User: The target is a YlbF family regulator from Eubacteriales. Its site spans several helices, a connecting loop and the C-terminal tail.

Target sequence: MEQSLIDATERYAETIRNTDVYKNYQGQLFLIRQNPEKYQRVNEFRRKNYELQQSDGRDMDERIEALAEELERFREDPVVDDFFRAELAFCRMMQEVNLRVTEAIDFDMEFPL

Starting minibinder, 74 residues: SEEEKRIIIEGIEILAKLAPQAAEHLERLKKVVEKDPEKAKAVLKKLAKFMEFPIPQSQDIRDVMRLKRLLNAL

How are changes to the binder judged?

Reply: All structures and binding outcomes here are computed predictions, with nothing measured in a lab. Each candidate is made from the best design so far and compared with it.

User: Binder loop residue S58 hydrogen-bonds with target R75 and F84 and rests against F84 and L88. Consider S58T. Does it raise, lower or preserve predicted binding?

Reply: It roughly preserves it, and serine stays. T58 touches only F84, and the binder loses contacts elsewhere with target F45 and F111. The original hydrogen bonds seem dispensable.

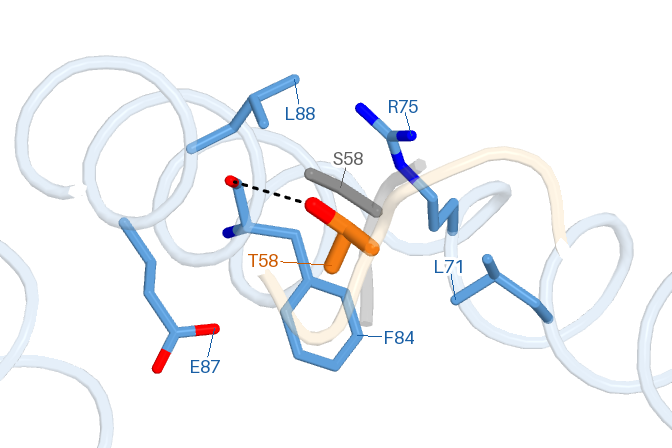
S58T near target R75, F84 and L88, with the old side chain gray, the new one orange and target residues blue. Throughout, dashed lines are the polar contacts of just the one model drawn; the description keeps to bonds found in a majority of the models.

User: Does S58R, at that same serine, reduce predicted binding?

Reply: Yes, it reduces it. The candidate has no reliable placement. Since threonine is tolerated, arginine's length or charge may be the problem.

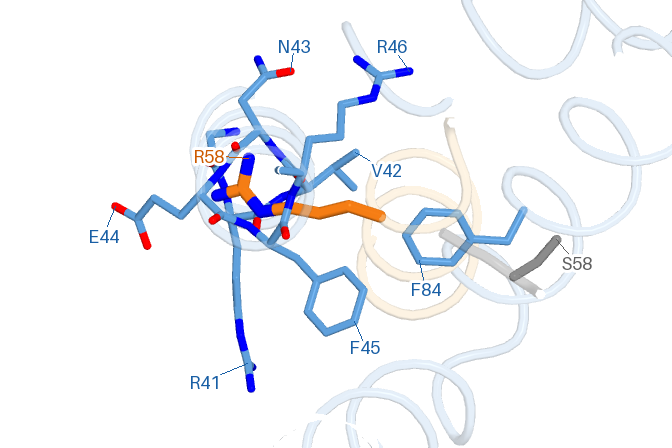
S58R laid onto the earlier design's pose, near target F45, R46 and F84.

User: K68, in the binder's fourth helix, lies against target Q53 and hydrogen-bonds to its backbone. Is K68L a neutral change?

Reply: No, it is predicted to be detrimental. Its pose is uncertain, but leucine's side chain cannot donate that hydrogen bond, which may explain the loss.

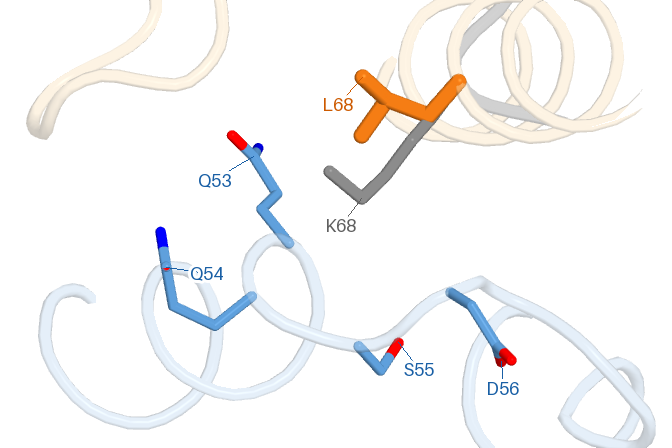
K68L laid onto the earlier design's pose, beside target Q53 through D56.

User: In the same helix, R62 forms a salt bridge with target E65 and touches A68. Does R62A retain, exceed or fall short of the binding of the best design so far?

Reply: It falls short in the prediction. No dependable pose emerges, though losing the charge pair is a plausible cause.

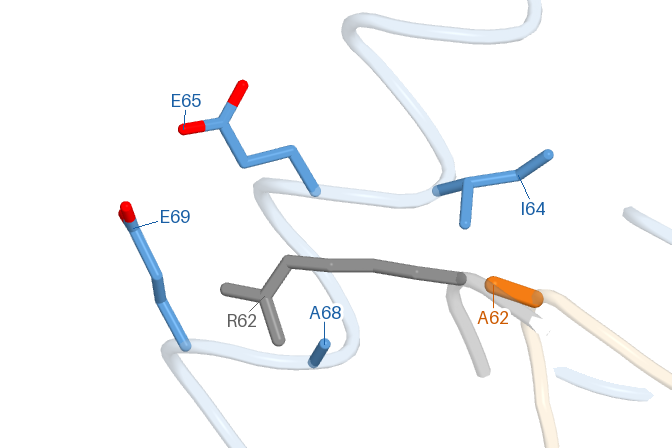
R62A with target I64, E65, A68 and E69.

User: Binder loop residue P54 sits against target C91. Does P54A make a weaker binder?

Reply: Yes, it is predicted to be weaker. Alanine's contacts are unresolved. Proline restricts the backbone, so it may hold the loop in a useful shape.

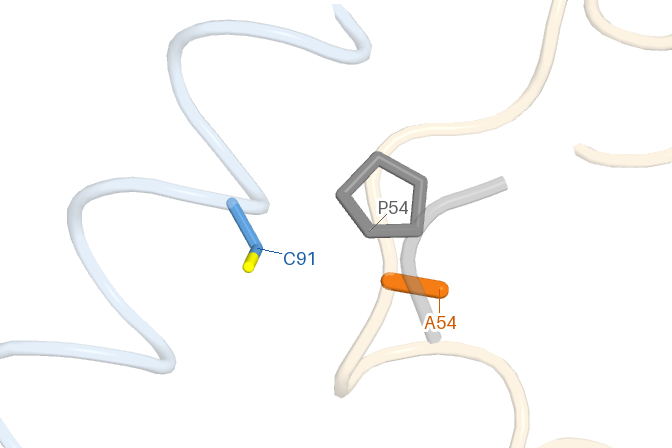
P54A beside target C91.

User: Q21, in an earlier binder loop, touches target R92 and E96 and hydrogen-bonds to Q95. Does Q21K raise, lower or preserve binding?

Reply: It lowers predicted binding. The candidate cannot be placed with confidence, but a positive charge beside target R92 could be unfavorable.

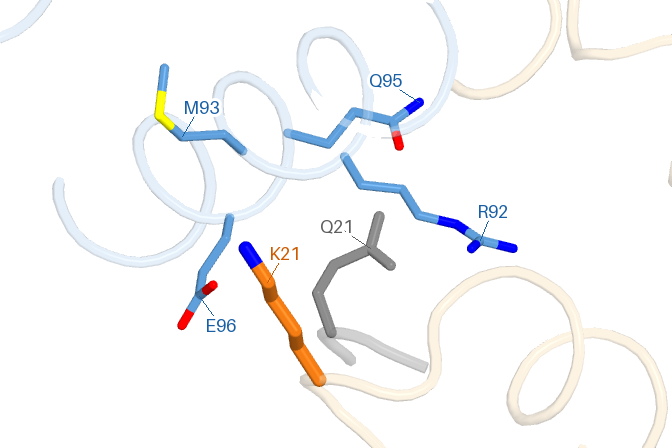
Q21K laid onto the earlier design's pose, near target R92, Q95 and E96.

User: Binder loop residue Q57 lies against target F45, R46 and F84. Does Q57L reduce binding?

Reply: No, predicted binding holds about level, and the change is not kept. L57 touches target R46 and E87, apparently exchanging contacts to little net effect.

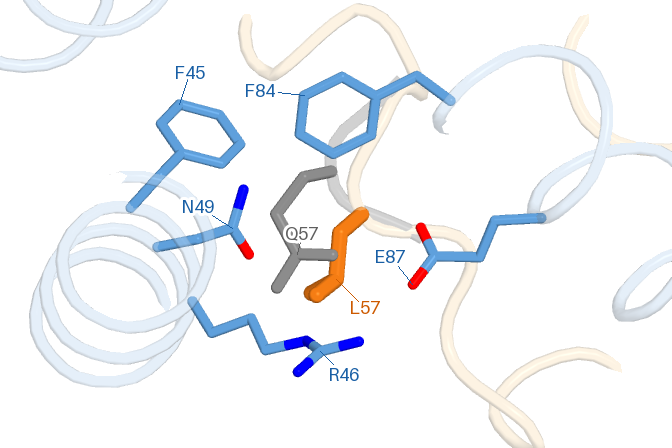
Q57L among target F45, R46, F84 and E87.

User: In that loop, I55 only grazes target Q53. Is I55N neutral for binding?

Reply: No, it is computed to be detrimental, with no trustworthy pose. So faint an original contact does not explain the loss.

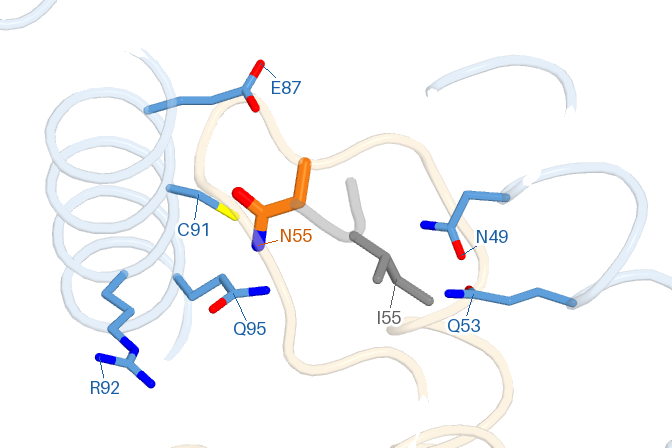
I55N laid onto the earlier design's pose, near target N49, Q53 and C91.

User: Back at binder Q57, beside target F45, R46 and F84, does Q57K retain, exceed or fall short of the binding of the best design so far?

Reply: It is predicted to fall short, so the starting design still stands. The placement is unclear, but repulsion from target R46 could explain why lysine fares worse than uncharged leucine.

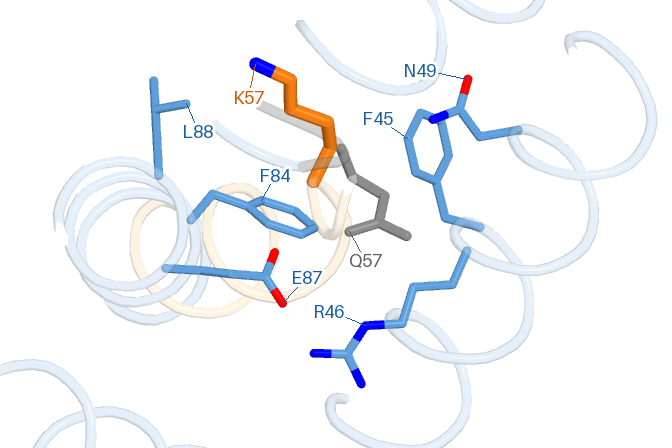
Q57K laid onto the earlier design's pose, near target F45, R46 and F84.

User: K46, in the binder's third helix, makes a salt bridge with target E110. Does K46W make a weaker binder?

Reply: No, a stronger one in the prediction, and K46W is carried forward. W46 settles against target T102 and M109, while binder K39 now touches E110. Burying the large ring probably outweighs the lost salt bridge.

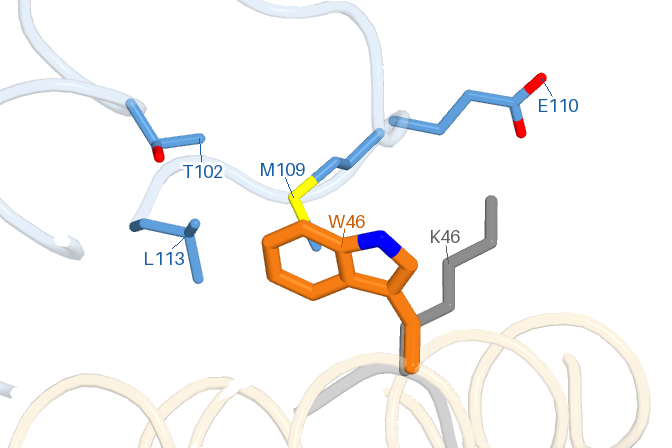
K46W with target T102, M109, E110 and L113.

User: Binder R62 now pairs with both target E65 and E72 and still touches A68. Consider R62W. Does it raise, lower or preserve binding?

Reply: It lowers predicted binding sharply. No pose is convincing. A bulky, uncharged ring is probably a poor replacement for arginine beside these glutamates.

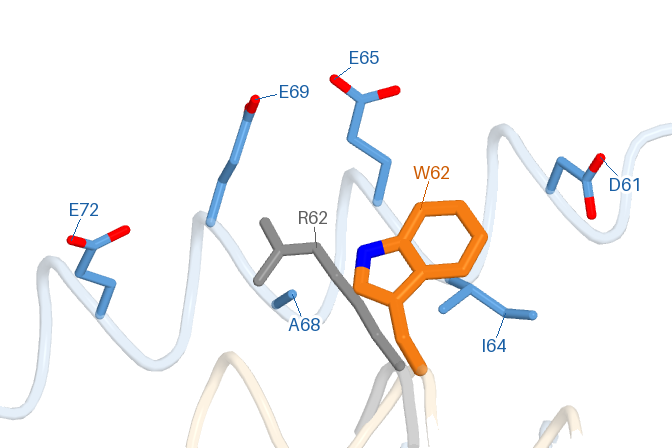
R62W near target E65, A68 and E72.

User: Binder Q21 still meets target R92, Q95 and E96. Does Q21Y reduce binding?

Reply: No, it increases predicted binding, and Q21Y joins K46W. Y21 keeps the hydrogen bond to target Q95 and lies against R92, Q95, E96 and L99. Elsewhere, binder F50 gains target T102, while binder K39 and M51 lose their packing against E110 and Q95, respectively. Tyrosine likely helps by adding a broad surface while still hydrogen-bonding, without lysine's charge.

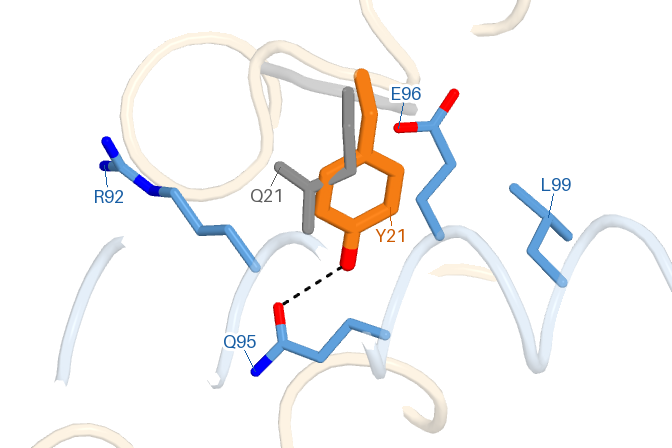
Q21Y with target R92, Q95, E96 and L99.

User: Binder R62 keeps its salt bridges to target E65 and E72. Is R62Y a neutral change?

Reply: No, it is predicted to be detrimental. Y62 touches target I64, E65 and A68, but the salt bridges are gone. Together with alanine and tryptophan, this suggests that packing cannot replace the positive charge here.

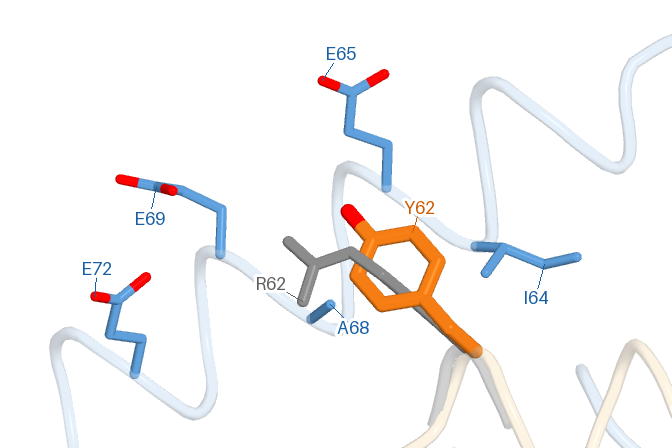
R62Y among target I64, E65, A68 and E72.

User: L47, in the binder's third helix, just brushes target L99. Does L47I retain, exceed or fall short of the binding of the best design so far?

Reply: It roughly retains the predicted binding, and leucine stays. I47 makes no consistent target contact, so a similar hydrophobic side chain seems sufficient.

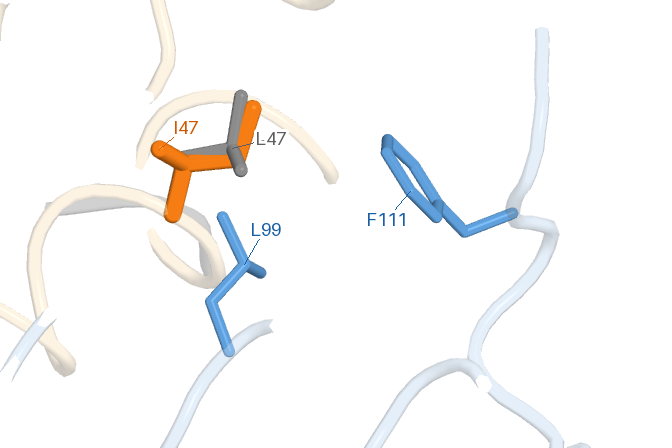
L47I near target L99 and F111.

User: Binder Q57 still touches target F45, R46 and F84. It now also hydrogen-bonds to N49 and, through its own backbone, to E87. Does Q57A make a weaker binder?

Reply: No, it is predicted to be stronger, and Q57A is kept. A57 preserves all those contacts except the N49 bond. Binder K39 and A42 gain target E110, and binder K45 gains L113. Meanwhile, binder I61 loses target F45 and L71, and binder R62 loses A68. A smaller side chain may let the binder settle more closely against the target's tail.

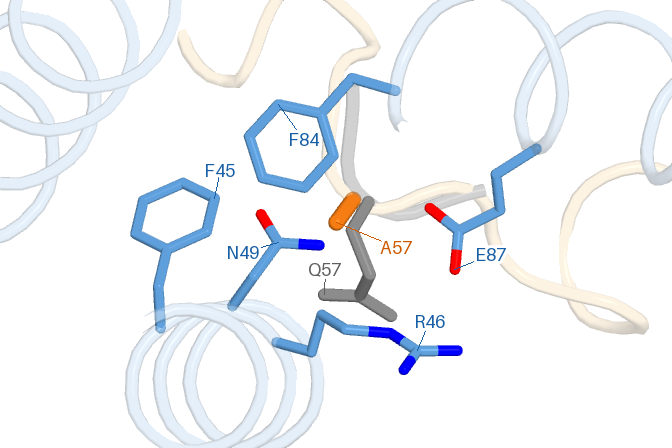
Q57A with target F45, R46, N49, F84 and E87.

User: F50, in the binder's third helix, nestles against target N98, L99, T102 and M109. Does F50V raise, lower or preserve binding?

Reply: It lowers predicted binding greatly. V50 reaches only target Q95 and L99. Some contacts form elsewhere, but binder L18, A42 and K45 lose theirs with target R92, E110 and L113, respectively. Valine is probably too small to fill the ring's space.

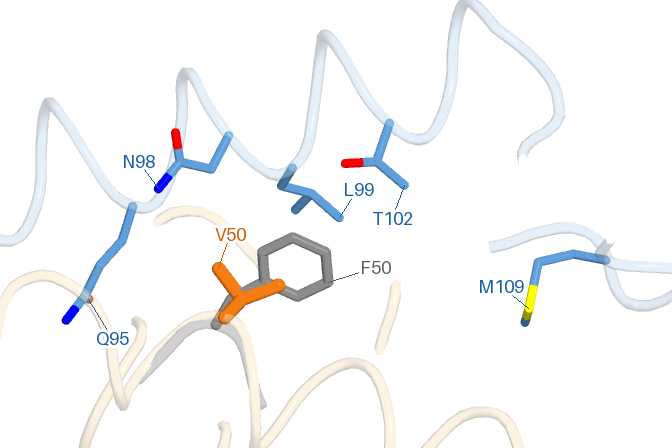
F50V among target Q95, N98, L99, T102 and M109.

User: Binder L47 now rests against target L99. Does L47K reduce binding?

Reply: Yes, predicted binding drops steeply. K47 forms a salt bridge with target E103, and the binder's fourth helix regains some packing. However, binder W46 loses target F107 and its hydrogen bond to F111, and binder A42 loses E110. Since isoleucine is tolerated, the charge may be disturbing a hydrophobic region that holds the tail.

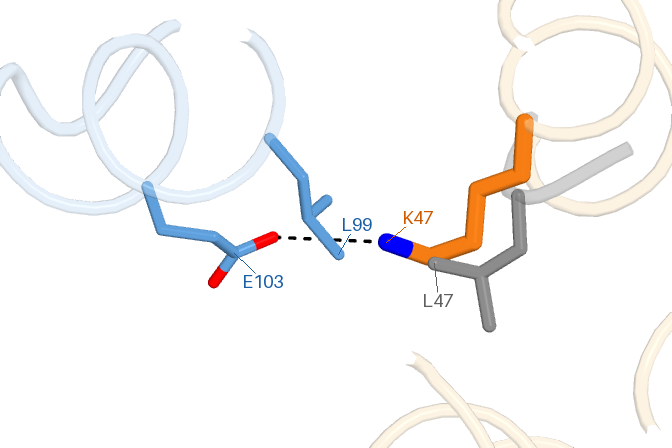
L47K beside target L99 and E103.

User: Which design is best overall?

Reply: The one carrying Q21Y, K46W and Q57A. It is predicted to bind far better than the start, with a confidently modelled interface.

Final sequence: SEEEKRIIIEGIEILAKLAPYAAEHLERLKKVVEKDPEKAKAVLKWLAKFMEFPIPASQDIRDVMRLKRLLNAL

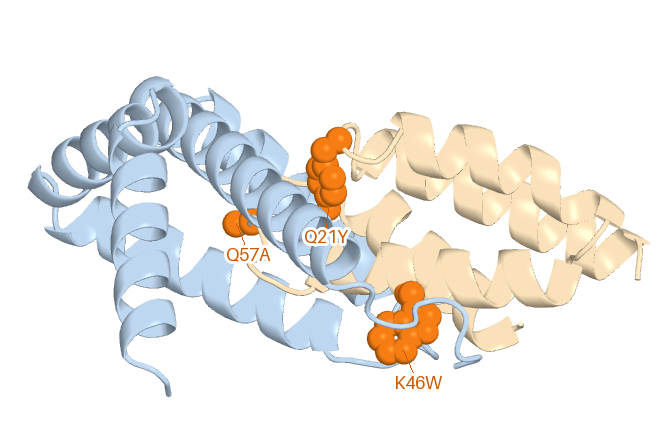
The final complex, with the target pale blue, the binder pale orange and the side chains changed by Q21Y, K46W and Q57A as orange spheres.

User: What does this target want from a binder?

Reply: The predictions favor aromatic side chains along the target's last helix and tail. Binder Y21 covers target R92, Q95, E96 and L99, and binder F50 meets N98, L99, T102 and M109. In the final design, binder W46 lies among target F107, M109, F111 and L113. Next to it, position 47 suits a hydrophobic residue such as leucine or isoleucine.

In the binder's loop, they favor keeping P54 and I55, with a small residue at 58 and an uncharged one at 57, where alanine does best against target F45, R46 and F84. The fourth helix favors polar partnerships: binder R62 with target E65, and binder K68 with the backbone of target Q53.

They argue against placing positive charge at binder positions 21, 47, 57 or 58, shrinking F50, or trading R62 or K68 for uncharged side chains.